# An antibody Fv against a RelE/StbE family toxin

The target is a RelE/StbE family addiction module toxin from Spirochaetales, and the sequence may cover just one domain of it. Such proteins are the toxic halves of bacterial toxin–antitoxin pairs.

Target sequence: MYTIKLTQIAAEFIAKLDNKSQQQVLQKIEVLKEYPLKVGKPLKGNLQDYRSIRAVGQRYRIIYQVKENEIEVIIVAVGIRRDGDKKRDIYELMKKYLKIGLLPQ

The site takes in the N-terminal strand, the helices that follow it and a stretch near the C-terminus. The binder is an antibody Fv of 233 residues, with one heavy and one light variable domain.

Starting design: VH: EVQLVQSGAEVKEPGSSVKVSCKASGGTIAYVPSSWVRQAPGQGLEWMGVIDLILDRLNYAQKFQGRVTITADESTTTVYMELSSLRSDDTALYYCARDPQFPNGPPDDDNNFAPWGQGTLVTVSS VL: AIRMTQSPSSLSASVGDRVTITCRASQSIFNILNWYQQKPGKAPKVLIYGADTLMSGVPSRFSGSGSGTDFTLTISRLQPEDFATYYCQQMFLSSFSFGGGTKVEIK

Co-folded model of the target and the binder:
Amino acid sequence: MYTIKLTQIAAEFIAKLDNKSQQQVLQKIEVLKEYPLKVGKPLKGNLQDYRSIRAVGQRYRIIYQVKENEIEVIIVAVGIRRDGDKKRDIYELMKKYLKIGLLPQ
Amino acid sequence: EVQLVQSGAEVKEPGSSVKVSCKASGGTIAYVPSSWVRQAPGQGLEWMGVIDLILDRLNYAQKFQGRVTITADESTTTVYMELSSLRSDDTALYYCARDPQFPNGPPDDDNNFAPWGQGTLVTVSS
Amino acid sequence: AIRMTQSPSSLSASVGDRVTITCRASQSIFNILNWYQQKPGKAPKVLIYGADTLMSGVPSRFSGSGSGTDFTLTISRLQPEDFATYYCQQMFLSSFSFGGGTKVEIK
């Protein structure tokens, strides 16, 4: 089983959710303990080292990294999927976070 | 190396307010998260709230909700904490601190410093 | 709110002893826990963040472990300068509560 670790970015987004959505996101994160490389999808481009899964239907994305040698999953970010919205879309925010060094490598 | 320098000690009357400043020096920008923590004489640490302009985070401990206001001035790299409706049990040493980043933060030691200010004694006379 | 239970509240030990301090969270906080050292008259200093990662300049005799709800700080060979009070702090969600502290006294 993989150990789950969160970034401050992920934890802060989860903290802002209503209780029901928060619990659903946390339950979805638990799925990553067993088969993190089989669930979700790899991301592309600048984000190619990350994977994502959906939560609360298709509203949220959980962005994660798998550290196979350490048997760890890093929950890098949680956010909304809002294609075309550079301010709110999680993939656009991830690009910003990479530029300013807020994401683990 | 970042240092946090706080404003000087204050003696206040019950019912008044206090505003403590915390200035970052040493070249680091004010975007790094700042918590406020207090310590009453002989007591443990008590978290009051946090501000983080990068993550758009402003949270207060429920105990202080409605009495505490945390603000930041990016142009002067200064964070402020204001506590209103003071009472004698608010007498404490007030600290500002930068929170460490998770899970490992930025990989460079210069980017993951977690300094504390020297503390500001606030005494509320009875 | 997430409550942090830290134990023991105080302990006495000799130089060279192995010291273990524990924190328990009222719910899972994953790895989002810090350990602090505070000497009398001084501001606290971060020893460990993310449950197990030493801050730069912290001696290797300090180590942290745990995830979820149960966490430990270990000092493998207690030194005279380790006389202090130690605190854990969780930083999960919106409230960053501290444990009650552990005063370590050198015999």

None of these antibodies has been made or assayed, and every structure and binding effect described here is a prediction. Residues are numbered sequentially along each chain, not by an antibody numbering scheme. Each mutant is built on the working design, the best one so far, and is compared with it.

## Heavy CDR2 and light CDR3

The first mutant has histidine in place of heavy Asp56, a CDR2 residue linked to target Lys16 by a backbone hydrogen bond. In terms of predicted binding, this is neither a gain nor a loss, and the working design stays as it is. The histidine only grazes Lys16, so the hydrogen bond seems to contribute little.

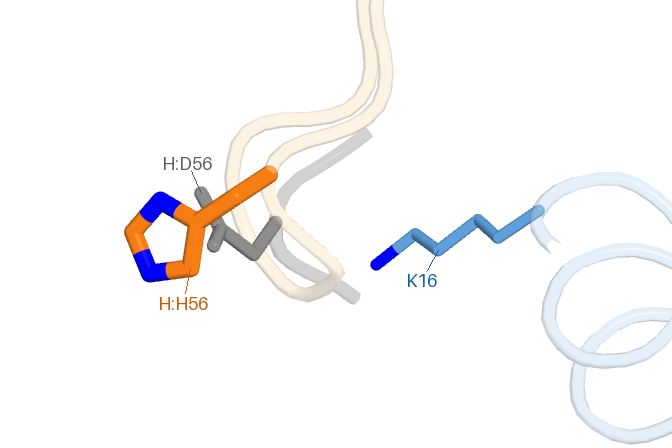
Histidine in place of heavy Asp56 beside target Lys16, with the old side chain gray, the new one orange and target residues blue. Dashes in these pictures mark polar contacts in a single prediction; the text goes by what most predictions agree on, which may be fewer bonds.

Next comes glutamine in place of light Leu93, which lies in CDR3 against target Ile14, Ala15 and Gln22. Computed binding is essentially unaffected, and the leucine stays. The glutamine keeps just a faint contact with Ala15, while heavy Asp56 loses its bond to target Lys16 and light Phe30 leaves target Ile4. The contacts do not explain why these losses cost so little.

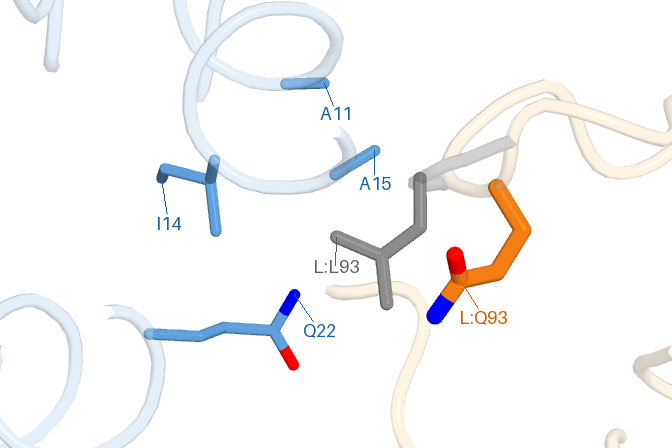
Glutamine in place of light Leu93, with target Ala11, Ile14, Ala15 and Gln22.

Another mutant puts valine in place of heavy Asp52, whose carboxylate sits close to that of target Glu12. Were the binder to take on this mutation, the predicted result would be an improvement in binding, so it enters the working design. The valine only brushes Glu12, and the likely benefit is relief from the repulsion between two negative charges. Heavy Tyr31 also gains contact with target Ile100 and Leu102, although the Asp56 hydrogen bond and the contact of light Leu93 with target Gln22 are lost.

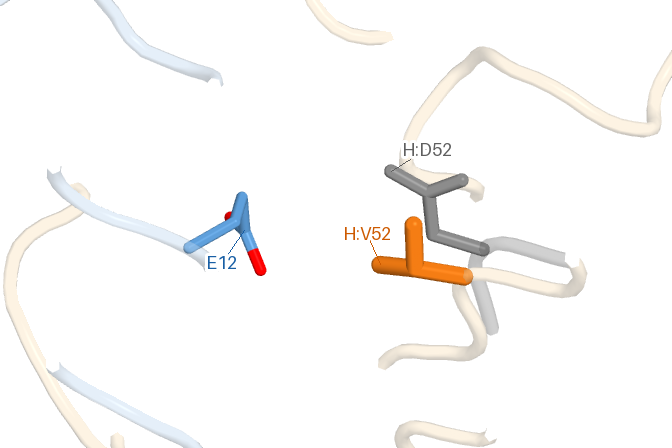
Valine in place of heavy Asp52 near target Glu12, with the previous binder superposed on the mutant's pose.

In light CDR3, leucine goes in place of Met91, which has a backbone hydrogen bond with target Gln8. The modelled binding is level with that of the working design, which keeps its methionine. The hydrogen bond survives, and heavy Gln101 comes to rest against Gln8. A backbone bond can plausibly be held equally well with either of these similar nonpolar residues.

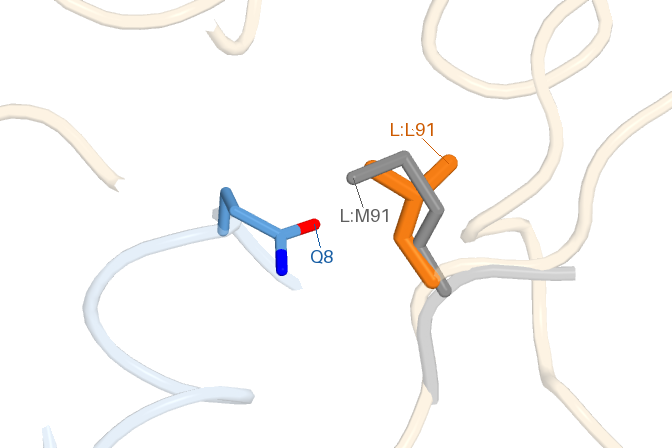
Leucine in place of light Met91, with target Gln8.

Further along that loop is phenylalanine in place of light Ser94, a small residue at the fringe of target Ala15. Here predicted binding suffers badly, and the mutation is dropped. The mutant has no reliable placement on the target, so its contacts cannot be read. One possibility is that a large ring finds no room between the loop and the target helix.

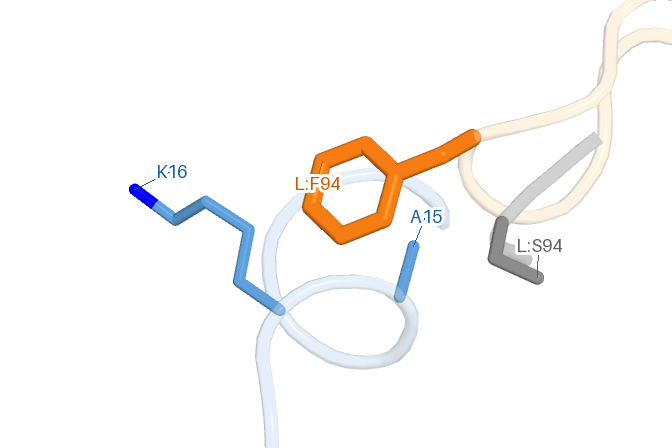
Phenylalanine in place of light Ser94, with target Ala15 and Lys16.

The same loop receives lysine in place of light Phe96, whose ring makes only glancing contact with target Gln8 and Glu12. With this change the binder is expected to bind better, and the lysine is carried forward. It forms a salt bridge with Glu12, which probably accounts for the gain: an underused ring gives way to a complementary charge. Heavy Val52 settles against Glu12, heavy Ile54 reaches target Leu93, and light Leu93 regains target Gln22. Heavy Phe102 loses target Gln8, and light Phe92 loses target Ala11.

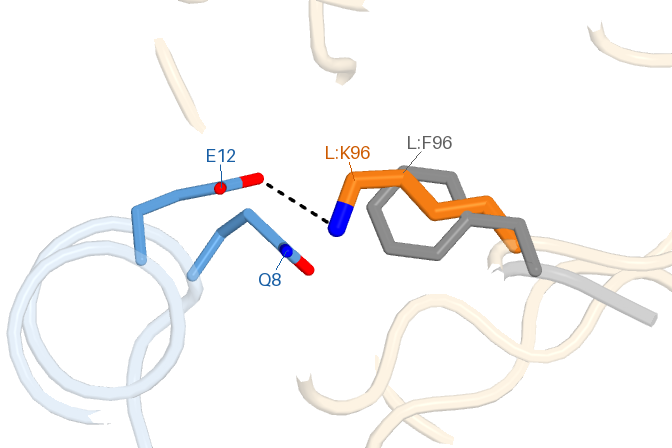
Lysine in place of light Phe96, with target Gln8 and Glu12.

The following mutant carries asparagine in place of light Phe92, which now rests on target Leu26. In terms of computed binding, this is a long step backward, and the phenylalanine is retained. The asparagine finds no lasting contact with the target. A short polar amide is presumably a poor substitute for a broad nonpolar ring against a leucine.

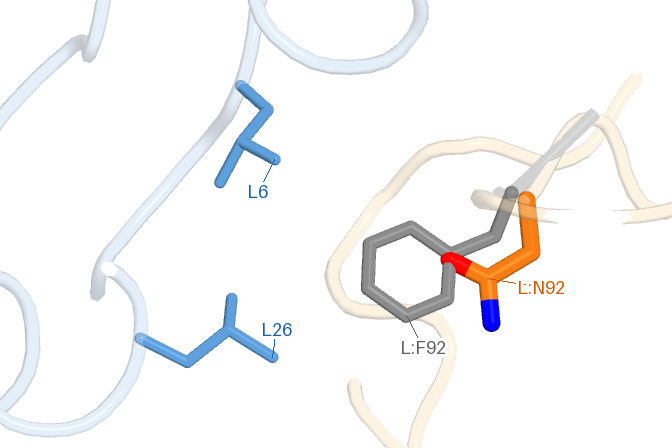
Asparagine in place of light Phe92, with target Leu6 and Leu26.

## The CDR1 and CDR3 loops of both chains

Light CDR1 runs beside the target's N-terminal strand. One mutant has arginine in place of light Asn31, which touches target Lys5 and hydrogen-bonds to the backbone of target Leu6. Predicted binding suffers greatly, so Asn31 stays. The Fv adopts a different pose, in which the arginine has no consistent partner on the target. The long side chain probably cannot reproduce the short hydrogen bond, and it would bring a positive charge close to Lys5.

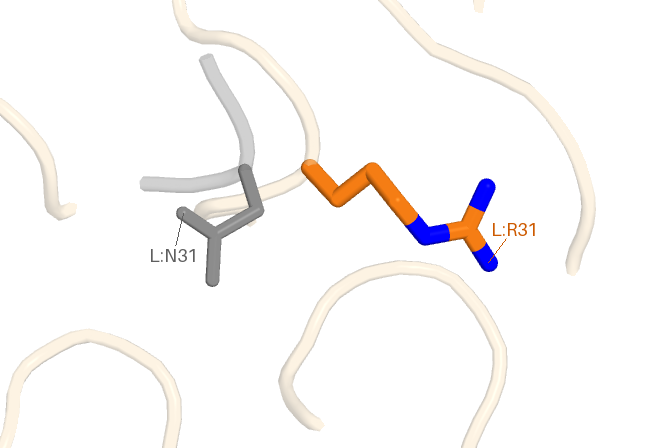
Arginine in place of light Asn31, with the previous binder superposed on the mutant's pose and no target residues drawn.

In heavy CDR1, tryptophan goes in place of Tyr31, which at this stage leans on target Lys96 and Ile100. The expected result is no change in binding, and the tyrosine remains. The tryptophan keeps only Ile100. Elsewhere, heavy Phe102 regains target Gln8 and heavy Ile54 loses target Leu93. The larger ring apparently finds no extra surface to use.

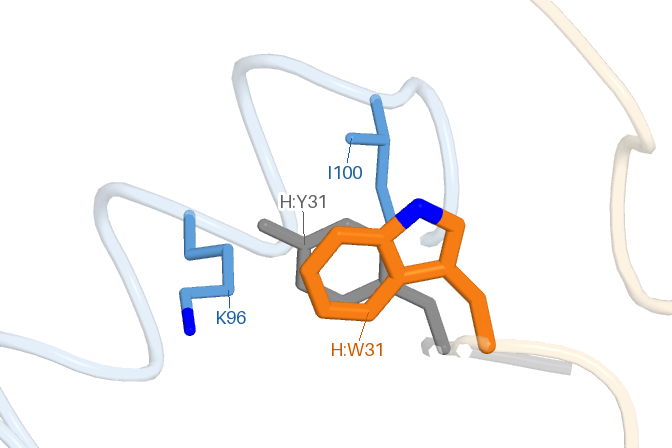
Tryptophan in place of heavy Tyr31, with target Lys96 and Ile100.

Heavy CDR3 then receives serine in place of Gly105, a residue with no persistent target contact. For predicted binding this is neither a gain nor a loss, and it is not adopted. The serine makes no persistent contact either, which may be why it is tolerated. Light Ile32 picks up target Ala11, while heavy Ile54 slips off target Tyr97.

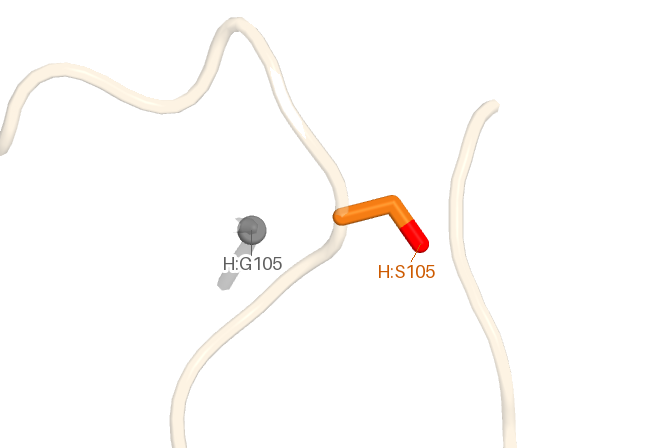
Serine in place of heavy Gly105, with the previous binder superposed on the mutant's pose and no target residues drawn.

Leucine in place of light Met91 returns, this time with light Lys96 present and with Met91 still holding its backbone hydrogen bond to target Gln8. Modelled binding is again unaffected, and the methionine stays. The bond persists, and heavy Ile54 loses target Tyr97. In both backgrounds, the two side chains look interchangeable.

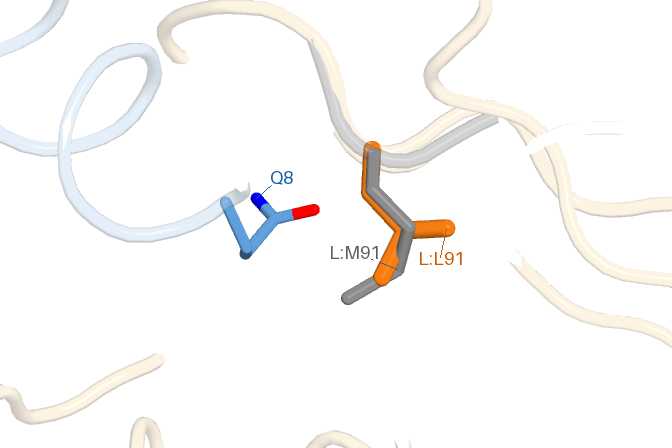
Leucine in place of light Met91 in the design carrying light Lys96, with target Gln8.

Back in light CDR1 is arginine in place of Phe30, whose ring covers target Ile4, Leu6 and Leu26. Were the binder to take this on, the computed result would be a severe loss of binding, so the phenylalanine is kept. No trustworthy arrangement of the complex emerges. The three target residues form a hydrophobic patch, and burying a charged group there would be expected to cost a great deal.

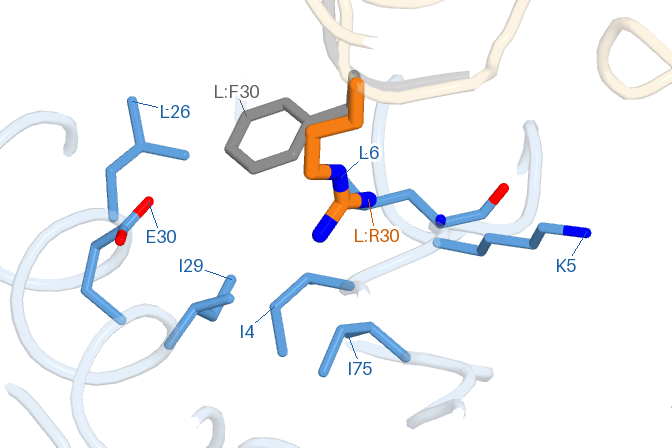
Arginine in place of light Phe30, superposed on the earlier design's pose, with target residues including Ile4, Lys5, Leu6 and Leu26.

## Charged pairs in the CDR2 loops

One mutant has serine in place of heavy Arg57, which lies along target Glu12 and Ala15 and forms a salt bridge with Glu12. In terms of predicted binding, it is on a par with the working design, which keeps the arginine. The serine gives up the bridge and touches target Lys16 instead. Perhaps light Lys96 already supplies the countercharge that Glu12 needs, making a second one dispensable.

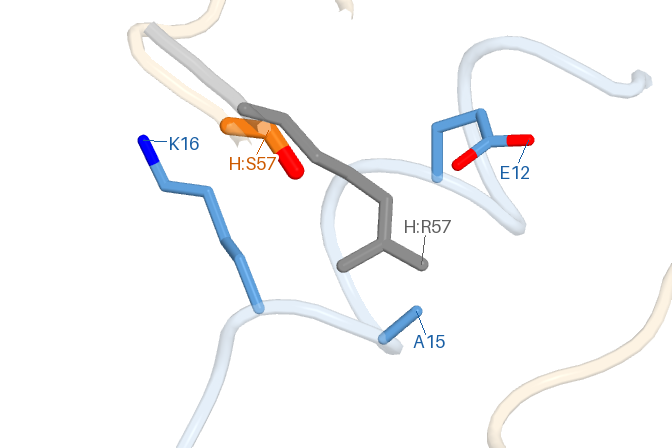
Serine in place of heavy Arg57, with target Glu12, Ala15 and Lys16.

On the other chain, serine goes in place of light Asp52, the salt-bridge partner of target Lys5. Computed binding falls sharply, and the aspartate stays. The Fv shifts to another pose, and the serine has no stable hold on the target. Unlike Glu12, Lys5 has no second charged partner, so this bridge may be what helps fix the light chain beside the strand.

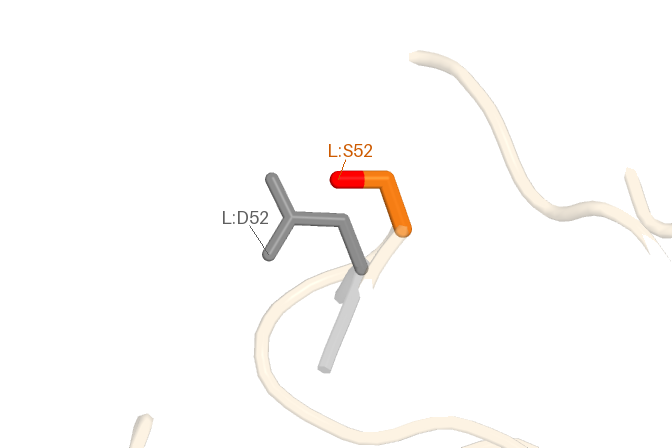
Serine in place of light Asp52, with the previous binder superposed on the mutant's pose and no target residues drawn.

## Light CDR1 and the heavy loops near the target's C-terminus

The next mutant has leucine in place of light Ile32, which sits against target Leu6. The predicted result is an improvement in binding, and the leucine joins the working design. It keeps Leu6 and also reaches target Gln8, while heavy Tyr31 loses target Lys96 and heavy Ile54 loses target Tyr97. Leucine is the same size as isoleucine but branches farther from the backbone, a shape that probably fills this space better.

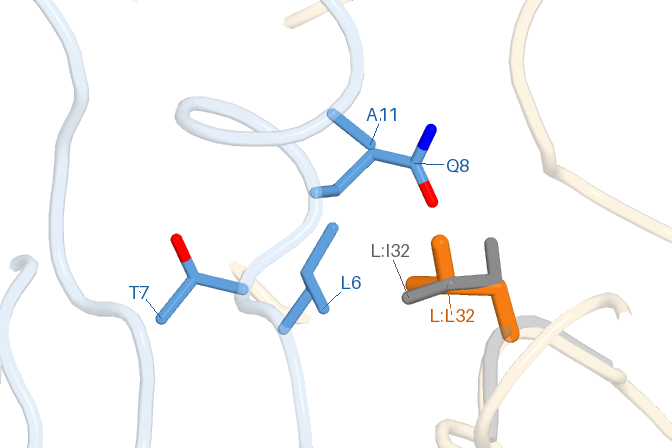
Leucine in place of light Ile32, with target Leu6, Thr7, Gln8 and Ala11.

Then comes arginine in place of heavy Tyr31, which now contacts target Ile100 and Leu102. Modelled binding is neither better nor worse, and the tyrosine is retained. The arginine merely skims Ile100, and heavy Ile54 recovers target Tyr97. This position may be exposed enough for a charge to stay in water.

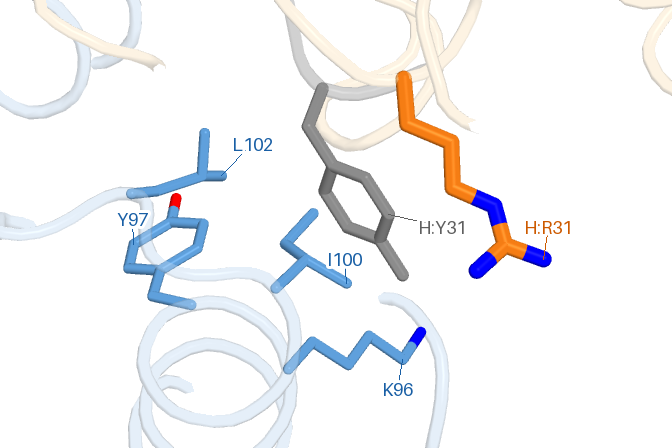
Arginine in place of heavy Tyr31, with target Lys96, Tyr97, Ile100 and Leu102.

A further mutant has histidine in place of heavy Tyr31, starting from the same contacts with target Ile100 and Leu102. Predicted binding is unaffected, and the working design is unchanged. The histidine holds Ile100 alone. Heavy Ile54 gains target Lys96 and Tyr97, and light Leu93 loses target Gln22. With tryptophan, arginine and histidine all tolerated, the exact contacts at heavy position 31 seem to matter little.

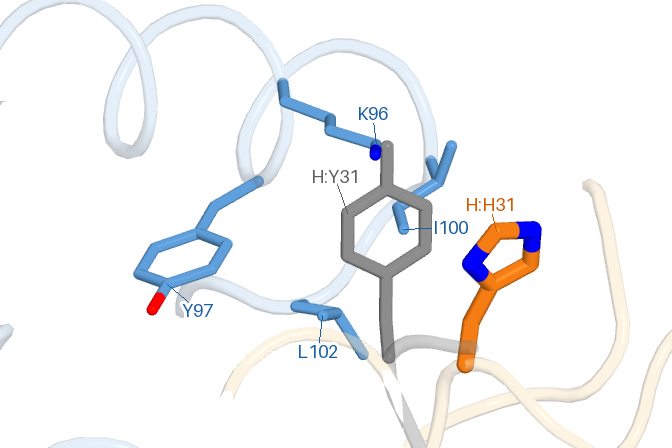
Histidine in place of heavy Tyr31, with target Lys96, Tyr97, Ile100 and Leu102.

In heavy CDR3, valine goes in place of Pro103, which by now has only a marginal contact with target Leu102. Were the binder to take it on, no change in binding would be expected, and the proline stays. The valine has no regular contact with the target, and heavy Phe102 loses target Ile9. The proline probably has little contribution to give up.

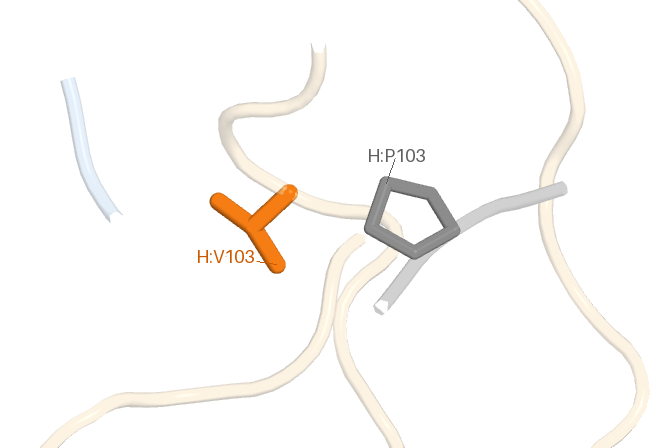
Valine in place of heavy Pro103, with the previous binder superposed on the mutant's pose and no target residues drawn.

## The interface as a whole

The best design carries three mutations: valine in place of heavy Asp52, lysine in place of light Phe96 and leucine in place of light Ile32. It is predicted to bind far better than the starting design, and its interface is modelled with confidence.

Final design: VH: EVQLVQSGAEVKEPGSSVKVSCKASGGTIAYVPSSWVRQAPGQGLEWMGVIVLILDRLNYAQKFQGRVTITADESTTTVYMELSSLRSDDTALYYCARDPQFPNGPPDDDNNFAPWGQGTLVTVSS VL: AIRMTQSPSSLSASVGDRVTITCRASQSIFNLLNWYQQKPGKAPKVLIYGADTLMSGVPSRFSGSGSGTDFTLTISRLQPEDFATYYCQQMFLSSKSFGGGTKVEIK

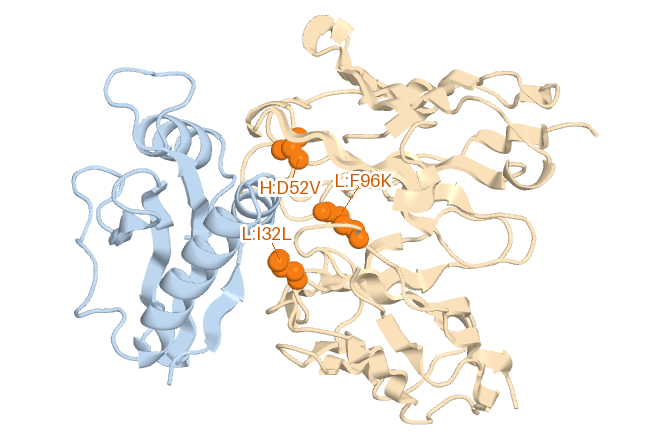
The final complex, with the target pale blue, the binder pale orange and the side chains that differ from the start as orange spheres.

The predictions favor a binder anchored by its light chain on the target's N-terminal strand and the hydrophobic patch beside it. That means large nonpolar side chains at light 30 and 92, here phenylalanines, over target Ile4, Leu6 and Leu26. It also means asparagine at light 31 for the backbone of target Leu6, aspartate at light 52 for target Lys5, and leucine at light 32 to span target Leu6 and Gln8.

Around target Glu12, the predictions favor lysine at light 96 and a neutral residue such as valine at heavy 52. With those present, the salt bridge from heavy Arg57 appears optional. Heavy 31, 56, 103 and 105 and light 91 and 93 tolerate the substitutions tried. Heavy Leu55 and Phe102 make broad contact with the helix around target Ile9, but their importance is untested.

The computed outcomes argue against an acid facing target Glu12, charged or small polar residues on the hydrophobic patch, and a bulky ring at light 94. They also argue against giving up either the hydrogen bond to target Leu6 or the salt bridge to target Lys5.